Antibody Fv design against the tRNA-intron lyase of Hepatospora eriocheir

The surface that the binder covered on this tRNA-intron lyase took in the end of a helix, neighbouring loops and the side of a sheet.

Target sequence: MIDKQNSLKLVKDWIKSNNLYYTDGIKYGMDLLLYLDDPDKVHSTYGLIIYNEQITYEYLIALQRVCASCKKVLLIVKVGENEELEFLSVKRFNNL

Starting Fv: VH: QVQLQESGAEVMKPGASVKISCKATGYTVSIFKIEWVKQRPGHGLEWIGEILMQIDLEYYNEKFKGKATFTADTSSNTAYMQLSSLTSEDSAVYYCARLGKGEFYWGQGTTLTVSS VL: DIELTQSPATLSVTPGDSVSLSCRASQSVDDDLHWYQQKSHESPRLLIKYANERESGIPSRFSGSGSGTDFTLSINSVETEDFGMYFCQQSNPGSTTFGGGTKLEIK

In silico complex, binder last:
């Protein structure tokens, strides 16, 4: 099991490697907000949460609604023990 | 090690469309950016745009909007660029590349010739 | 978009000469400026990344300097294999641009 801080570092490295920007997402109940350009110049485009077993489906639905209301896309990322990133489908979480 | 392998040279008529492929090894196309670059003889390098499939990010240089369309296929780990409504000005070498921070990889280039 | 202006357009030199190639950005790119060599019918080859970091396997006669808007690629004692095109490149903020290139040719 990879811890939250190491997972966060891996996700931040991934963001930077793709020439994207991030800020803290805590005010939105998320881990990060992602930007296509300098955060001082543009609004964020994505909200990102690192998945763990403690996160409930209801919580993810709430985050999706927050993102939608702010014209952002929710990204849900699982960081495996091999340090690989897996993105979970937002649509799958909506079909119950 | 990362390798970007592009499709072979193409000769096309004006008005046609062409699809250039970029197969990656050692690099996951769906979660890392692939960028496309045009080089005409005597005109230097022009950035066409980029795709990051996993987050539905497609960004096109304004000059190439309506000309270029990017897609990617996760199962084959291959990125594609389609050029439409070809003219002689589209004759060039096209590269797929990774030009992000700390990672600099280039495909071998695909030569496109548009002639009647 | 950030414009990169390279000068001179052409340098004609004899092997053994030392040269400097210029790249000027229309606005600051900090150190996000990279230099490539390109020979006929080949893809670009990275020489210098982040203004002054020589890529692995690049001969020590190549060096880069500058920050902000003014950047220089220096070649100390040009060798015959160094003739070709040289490009600067930046990816800040969020798009990539290239300079027009400098042709290094034999005198």
């Amino acid at each position: 099991m990879i811890d939250k801080q190491n997972s966060l570092k891996l996700v931040k490295d991934w963001i930077k490697s793709n020439n994207l920007y991030y800020t803290d997402g805590i005010k939105y109940g998320m881990d990060l907000l992602l930007y296509l350009d300098d955060p001082d110049k543009v609004h964020s485009t994505y909200g990102l949460i690192i998945y763990n077993e403690q996160i409930t489906y209801e919580y993810l639905i709430a985050l999706q609604r927050v993102c939608a209301s702010c014209k952002k896309v929710l990204l849900i990322v699982k960081v495996g023990e091999n340090e690989e990133l897996e993105f979970l489908s937002v649509k799958r979480f909506n079909n119950l | 090690q990362v390798q970007l392998q592009e499709s072979g040279a193409e000769v096309m008529k004006p008005g046609a469309s062409v699809k250039i492929s970029c197969k990656a090894t050692g690099y996951t196309v769906s979660i890392f950016k692939i960028e496309w670059v045009k080089q005409r003889p005597g005109h230097g390098l022009e950035w066409i745009g980029e795709i990051l499939m996993q987050i539905d990010l497609e960004y096109y240089n304004e000059k190439f909007k309506g000309k270029a369309t990017f897609t990617a296929d996760t199962s084959s780990n291959t990125a594609y660029m389609q050029l439409s409504s070809l003219t002689s000005e589209d004759s060039a070498v096209y590269y797929c590349a990774r030009l992000g921070k700390g990672e600099f990889y280039w495909g071998q280039g695909t030569t496109l010739t548009v002639s009647s | 978009d950030i414009e990169l202006t390279q000068s001179p357009a052409t340098l004609s030199v004899t092997p053994g000469d030392s040269v400097s190639l210029s790249c000027r950005a229309s606005q600051s790119v900090d150190d996000d400026l990279h230099w490539y060599q390109q020979k006929s019918h080949e893809s670009p080859r990275l020489l210098i990344k982040y203004a002054n970091e020589r890529e692995s396997g690049i001969p020590s006669r190549f060096s880069g300097s500058g920050s902000g808007t003014d950047f220089t690629l220096s070649i100390n004692s040009v060798e015959t294999e160094d003739f070709g095109m040289y490009f600067c490149q930046q990816s800040n903020p969020g798009s990539t641009t290239f300079g027009g290139g400098t042709k290094l040719e034999i005198k």

The target's helix presented Trp14, Ser17 and Asn18, its loops Asn19, Leu20 and Leu36, and its strands Tyr46, Leu75, Leu85 and Phe87. Binder residues are marked VH or VL and numbered sequentially along each chain; unmarked residues are the target's. All structures and binding effects here were computed, and none was measured. Each trial was made on the baseline, the best design up to that point.

Trial 1. Changing VH glutamine 54 to valine, in CDR-H2, was predicted to favor complex formation relative to the starting design. Both side chains rested against Phe87, but a compact hydrocarbon probably suited that aromatic ring better than a flexible amide. The variant became the baseline.

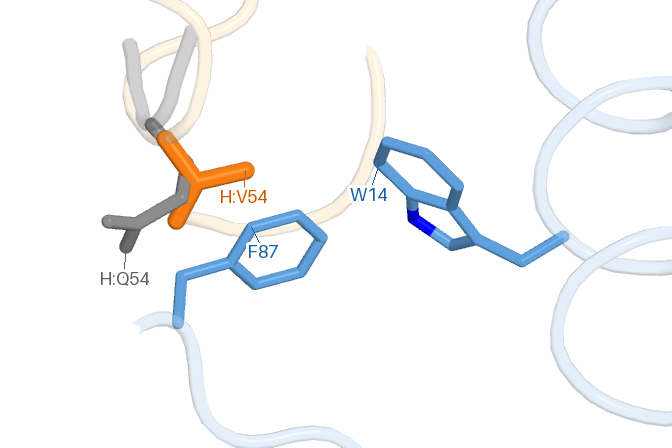
VH glutamine 54 to valine beside Trp14 and Phe87, with the old side chain gray, the new one orange and target residues blue. Dashes in these pictures mark polar contacts in a single prediction; the text counts only contacts that most of the models share.

Trial 2. VH phenylalanine 32 to asparagine and VH lysine 33 to serine, both in CDR-H1, rendered the modelled binder far less sticky. The ring had lain against Trp14, and the lysine had hydrogen-bonded to Asn18. The Fv now docked differently, with VH Asn32 at Leu20 and the Leu36 backbone, suggesting that the pair had cost it its hold on the helix. Both changes were dropped.

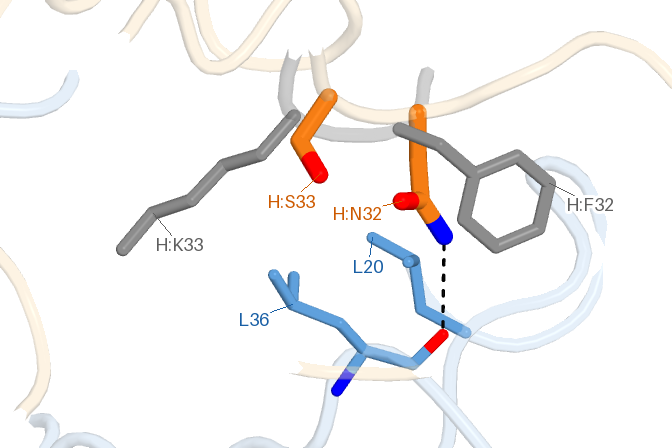
VH phenylalanine 32 to asparagine and lysine 33 to serine near Leu20 and Leu36, with the old binder laid onto the new pose.

Trial 3. VH methionine 53 to glutamine and VH glycine 100 to glutamate yielded a binder predicted to grip more firmly. Neither residue at VH 53 made lasting contact, whereas VH Glu100, in CDR-H3, hydrogen-bonded to Asn19, which the glycine had only brushed. VH Val54 also reached Trp14, while VH Arg98 lost its bond to Asn18 and VL Pro93 its packing against Tyr21. The new bond may have helped, but neither change was tested alone. Both entered the baseline.

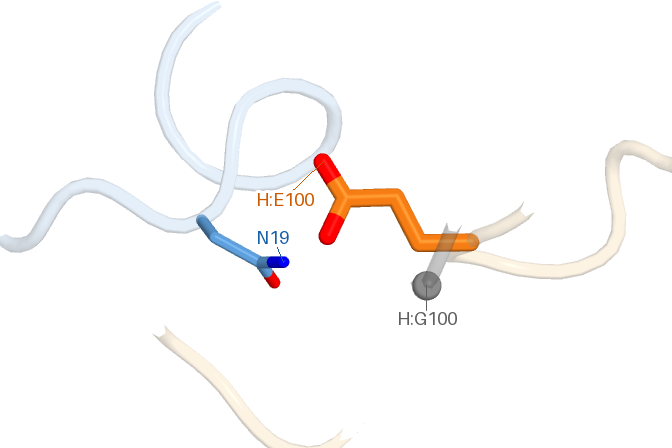
VH glycine 100 to glutamate beside Asn19.

Trial 4. The variant with VH leucine 52 to glutamine and VH lysine 101 to asparagine was expected to bind far less tightly than the baseline. The leucine had lain against Asn18, and the lysine had touched Ser17 and hydrogen-bonded to Asn19. No reliable docking emerged, so the effect could not be traced to either residue. The baseline stood.

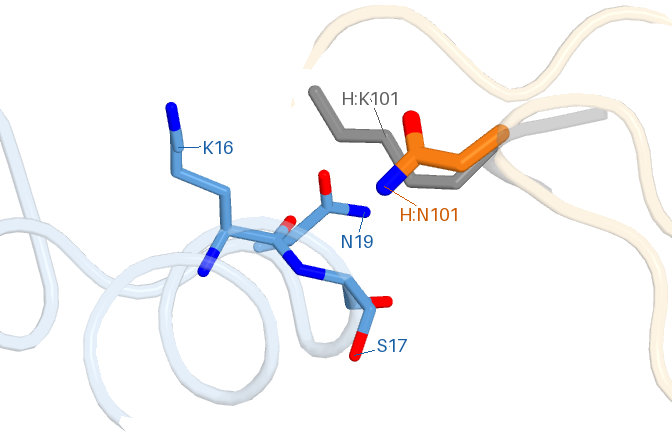
VH lysine 101 to asparagine near Lys16, Ser17 and Asn19, laid onto the earlier pose.

Trial 5. With VH isoleucine 55 to alanine and VL proline 93 to glutamine, predicted affinity was compromised. The alanine kept the backbone hydrogen bond and packing with Tyr46 but fell short of Leu75, while the glutamine lost the proline's faint contacts with Asn19 and Tyr21. An underfilled hydrophobic patch was a plausible cause, though not an isolated one. Neither change was kept.

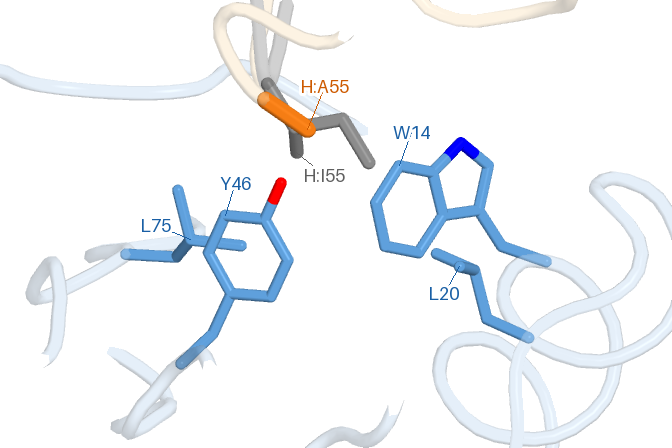
VH isoleucine 55 to alanine among Trp14, Leu20, Tyr46 and Leu75.

Trial 6. Together, VH phenylalanine 32 to serine, VH leucine 57 to arginine, VH glutamate 100 to valine and VL proline 93 to phenylalanine left predicted complex formation about the same. The VH changes gave up packing on Trp14 and Leu36 and a hydrogen bond to Asn19, and two further bonds to the helix disappeared. In exchange, VL Phe93 met Asp37, VH Leu52 reached Trp14, VH Leu99 touched Asn18, and VH Lys101 bonded to Ser17 backbone to backbone. Gains and losses may have cancelled, and the baseline remained.

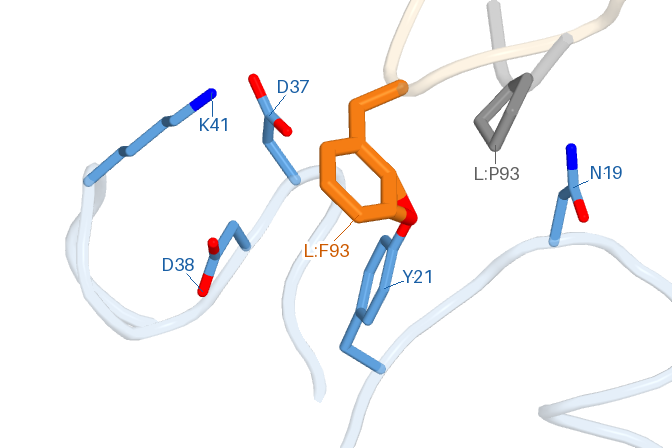
VL proline 93 to phenylalanine near Asn19, Tyr21 and Asp37.

Trial 7. VH valine 54 to leucine made the binder less sticky in the calculation. Both residues touched Trp14 and Phe87, so the contacts did not explain the difference. Perhaps the longer side chain fitted less comfortably against the two rings. The valine stayed.

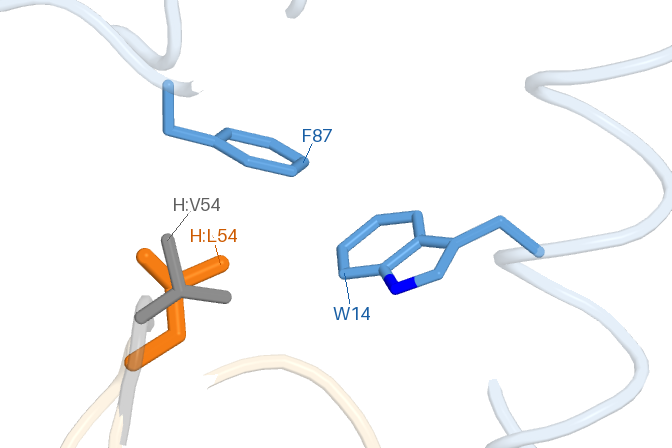
VH valine 54 to leucine beside Trp14 and Phe87.

Trial 8. VH phenylalanine 32 to proline gave a far weaker predicted grip. The complex could not be modelled with confidence. Proline removed the ring that had met Trp14, but serine had been tolerated here alongside other changes, so the likelier problem was proline's constraint on the CDR-H1 backbone. It was discarded.

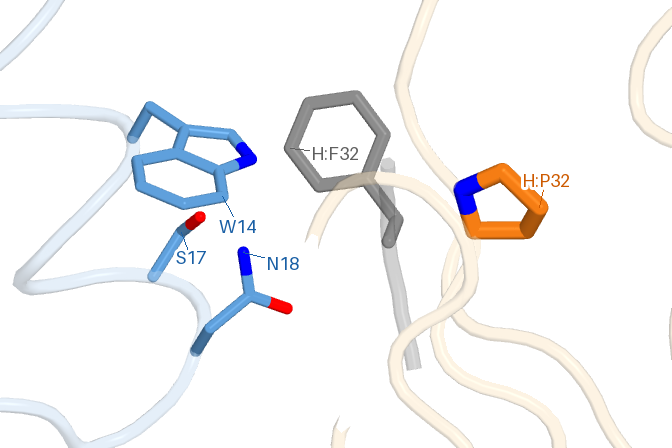
VH phenylalanine 32 to proline near Trp14, Ser17 and Asn18, laid onto the earlier pose.

Trial 9. The VH leucine 52 to tyrosine variant was predicted to bind much less tightly. It found no dependable position on the target. The leucine had sat directly against Asn18, in a space that may have needed its particular size and shape, and it was retained.

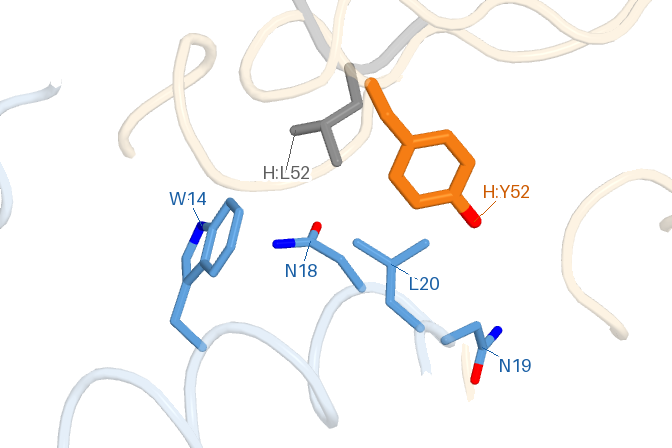
VH leucine 52 to tyrosine near Trp14, Asn18, Asn19 and Leu20, laid onto the earlier pose.

Trial 10. For VH isoleucine 55 to methionine with VH lysine 101 to tyrosine, computed affinity fell sharply. The methionine kept Tyr46 and Leu75 and added Trp14 and Leu20. The tyrosine lay against Lys16 and Ser17, abandoning the lysine's contacts with Asn19. Either that loss or the cost of ordering a flexible methionine could have outweighed the extra packing. The pair was set aside.

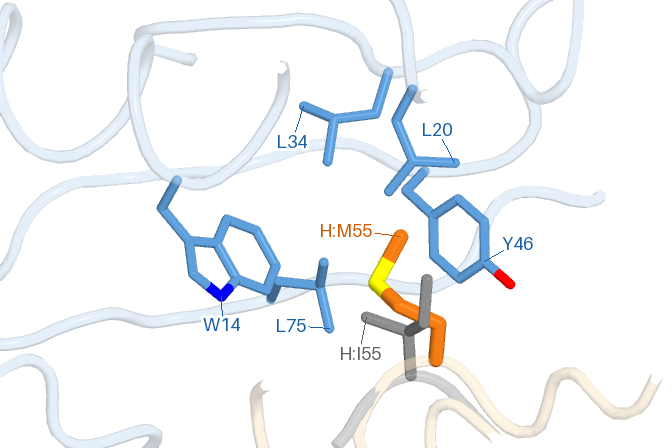
VH isoleucine 55 to methionine among Trp14, Leu20, Tyr46 and Leu75.

Trial 11. VH lysine 33 to tyrosine with VH leucine 52 to tryptophan was predicted to strongly disfavor complex formation. No trustworthy arrangement was found. Both original residues had contacted Asn18, and two large rings probably crowded that spot. The baseline was unchanged.

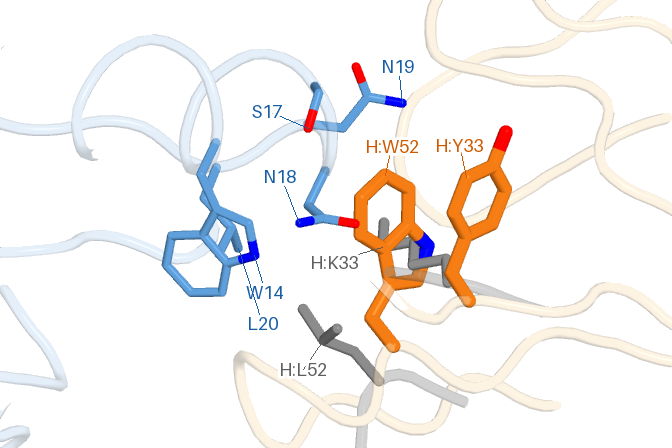
VH leucine 52 to tryptophan and lysine 33 to tyrosine near Trp14 and Asn18, laid onto the earlier pose.

Trial 12. VH valine 54 to alanine left the modelled binder about as sticky as before. The alanine still touched Phe87 but lost Trp14, which VH Leu52 picked up. With glutamine and leucine both faring worse than valine, smallness seemed to matter most here. The baseline kept its valine.

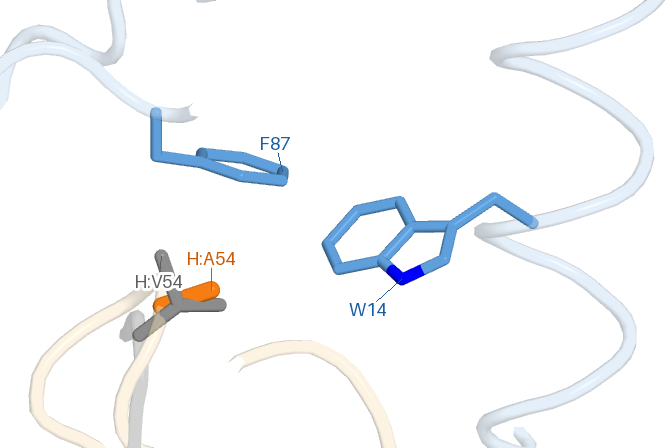
VH valine 54 to alanine beside Trp14 and Phe87.

Trial 13. VH isoleucine 55 to phenylalanine and VL proline 93 to asparagine produced a binder expected to grip far less firmly. Its placement was too uncertain to assign contacts. A rigid ring may have fitted poorly where isoleucine had met Tyr46 and Leu75, although the VL change could also have contributed. Neither was carried forward.

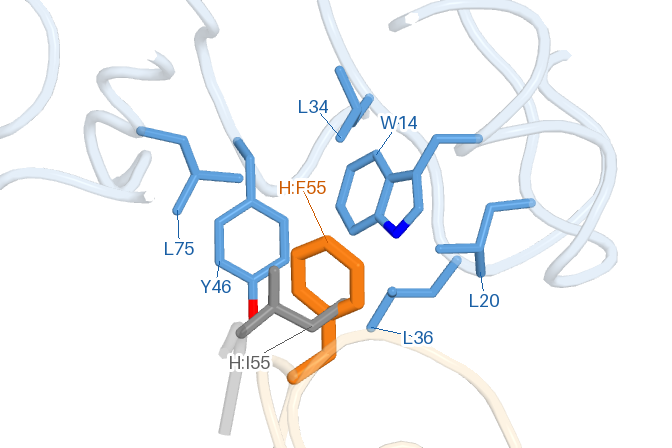
VH isoleucine 55 to phenylalanine among Trp14, Leu20, Tyr46 and Leu75.

Trial 14. The VH lysine 101 to alanine variant was expected to bind less tightly. Alanine still touched Ser17 but lost both the packing and the hydrogen bond with Asn19. VH Val54 also slipped off Trp14, while VH Arg98 regained its bond to Asn18. The lysine's long reach and polar tip appeared useful, and it stayed.

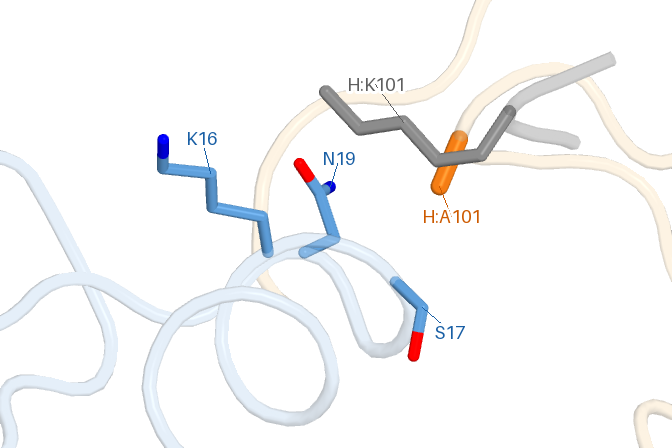
VH lysine 101 to alanine near Lys16, Ser17 and Asn19.

Trial 15. With VH isoleucine 55 to glutamine, predicted affinity was badly compromised. The model did not settle on a convincing complex. Placing an amide against Tyr46 and Leu75 would probably strip away its water without supplying enough hydrogen-bond partners. The baseline held.

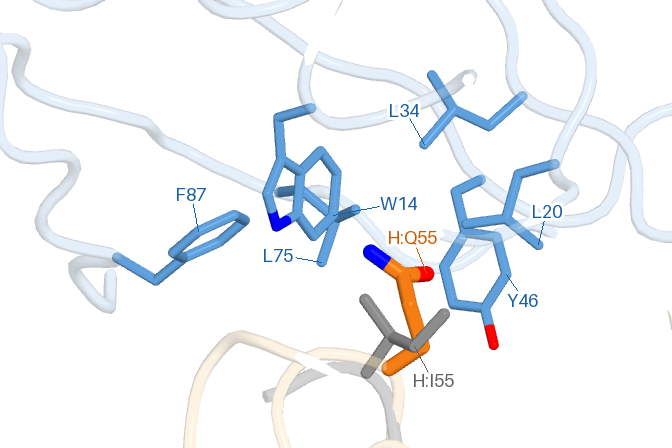
VH isoleucine 55 to glutamine near Trp14, Tyr46 and Leu75, laid onto the earlier pose.

Trial 16. Four VH changes, isoleucine 31 to leucine, lysine 33 to arginine, isoleucine 34 to methionine and isoleucine 55 to leucine, were together predicted to favor complex formation. VH Leu31 added packing with Trp14 and Leu85 to that with Phe87, and VH Leu55 added Trp14 to Tyr46 and Leu75. VH Arg33 kept the hydrogen bonds to Asn18, though not the packing, and position VH 34 remained without stable contact. VL Pro93 settled against Asn19, and VH Arg98 lost its bond to Ser17. Fuller enclosure of Trp14 may explain the gain, but no single change could be credited. All four joined the baseline.

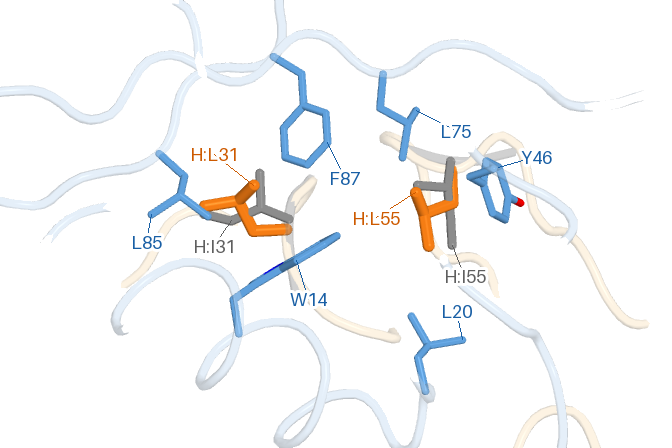
VH isoleucine 31 to leucine and isoleucine 55 to leucine among Trp14, Tyr46, Leu75, Leu85 and Phe87.

Trial 17. VH leucine 52 to methionine with VH leucine 55 to methionine made the modelled binder much less sticky. Both spread further, the first adding Trp14 and Leu20 and the second Leu20 and Leu34, but VH Arg33 lost its backbone hydrogen bond to Asn18. The longer chains may have nudged CDR-H1 out of place. The leucines were kept.

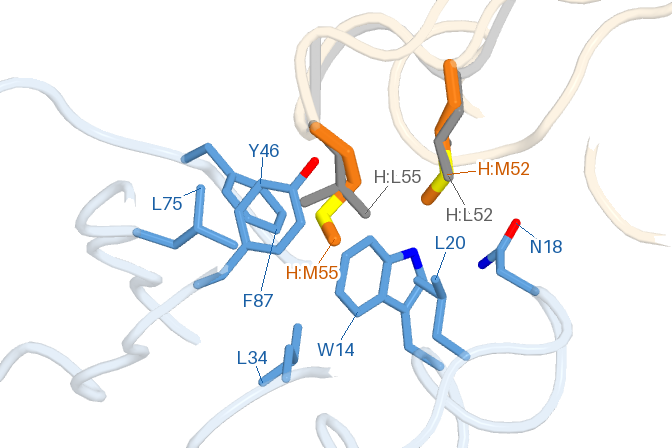
VH leucine 55 to methionine and leucine 52 to methionine near Trp14, Asn18, Leu20 and Leu34.

Trial 18. VH threonine 28 to alanine, leucine 31 to asparagine, phenylalanine 32 to alanine and leucine 55 to isoleucine yielded a far looser predicted grip. VH Asn31 kept its backbone bonds and added one to the Leu85 backbone, but shed its hydrophobic packing. VH positions 31, 32 and 55 all lost packing on Trp14, and VH 28 lost a glancing contact with Glu84. Although VH Leu52 reached Trp14, uncovering that ring probably contributed to the decline. None was adopted.

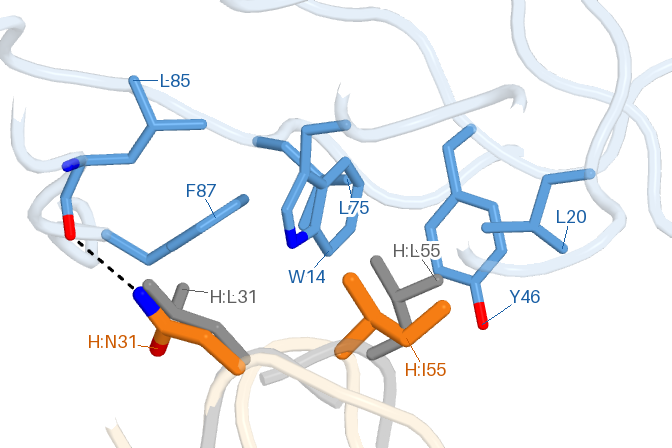
VH leucine 55 to isoleucine and leucine 31 to asparagine near Trp14, Leu85 and Phe87.

The best design overall came from trial 16 and carried the changes of trials 1 and 3. Its interface was modelled confidently, and it was predicted to bind far better than the starting Fv.

Final Fv: VH: QVQLQESGAEVMKPGASVKISCKATGYTVSLFRMEWVKQRPGHGLEWIGEILQVLDLEYYNEKFKGKATFTADTSSNTAYMQLSSLTSEDSAVYYCARLEKGEFYWGQGTTLTVSS VL: DIELTQSPATLSVTPGDSVSLSCRASQSVDDDLHWYQQKSHESPRLLIKYANERESGIPSRFSGSGSGTDFTLSINSVETEDFGMYFCQQSNPGSTTFGGGTKLEIK

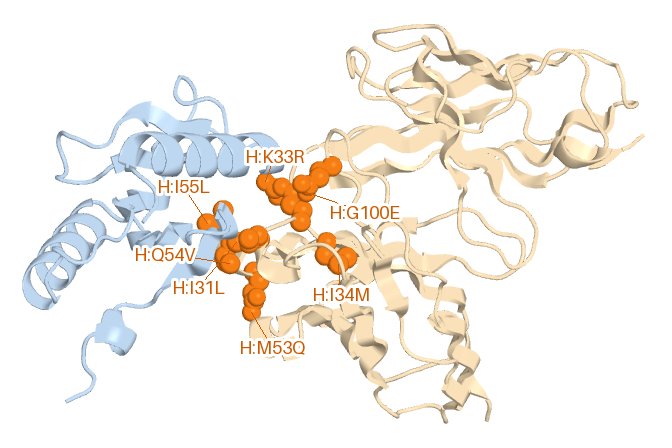
The final complex, with the target pale blue, the binder pale orange and side chains that differ from the start as orange spheres.

For this target, the predictions favored hydrophobic cover around Trp14 combined with hydrogen bonds to the helix end. Leucines at VH 31 and 55 supplied much of that cover, the first extending to Leu85 and Phe87 and the second to Tyr46 and Leu75, and both also bonded through their backbones. VH 54 suited a small nonpolar residue, valine or alanine. VH Phe32 and VH Leu57 added packing on Trp14 and Leu36, though both were replaceable in one combination. On the polar side, the models favored arginine or lysine at VH 33 and leucine at VH 52 against Asn18, with lysine at VH 101 reaching Asn19.

The changes to avoid, on single-change predictions, were proline at VH 32, tyrosine at VH 52, leucine or glutamine at VH 54, glutamine at VH 55 and alanine at VH 101. Every variant that replaced VH Leu52 or put methionine at VH 55 also fared much worse, even when it touched more of the target, so fit appeared to matter more than reach.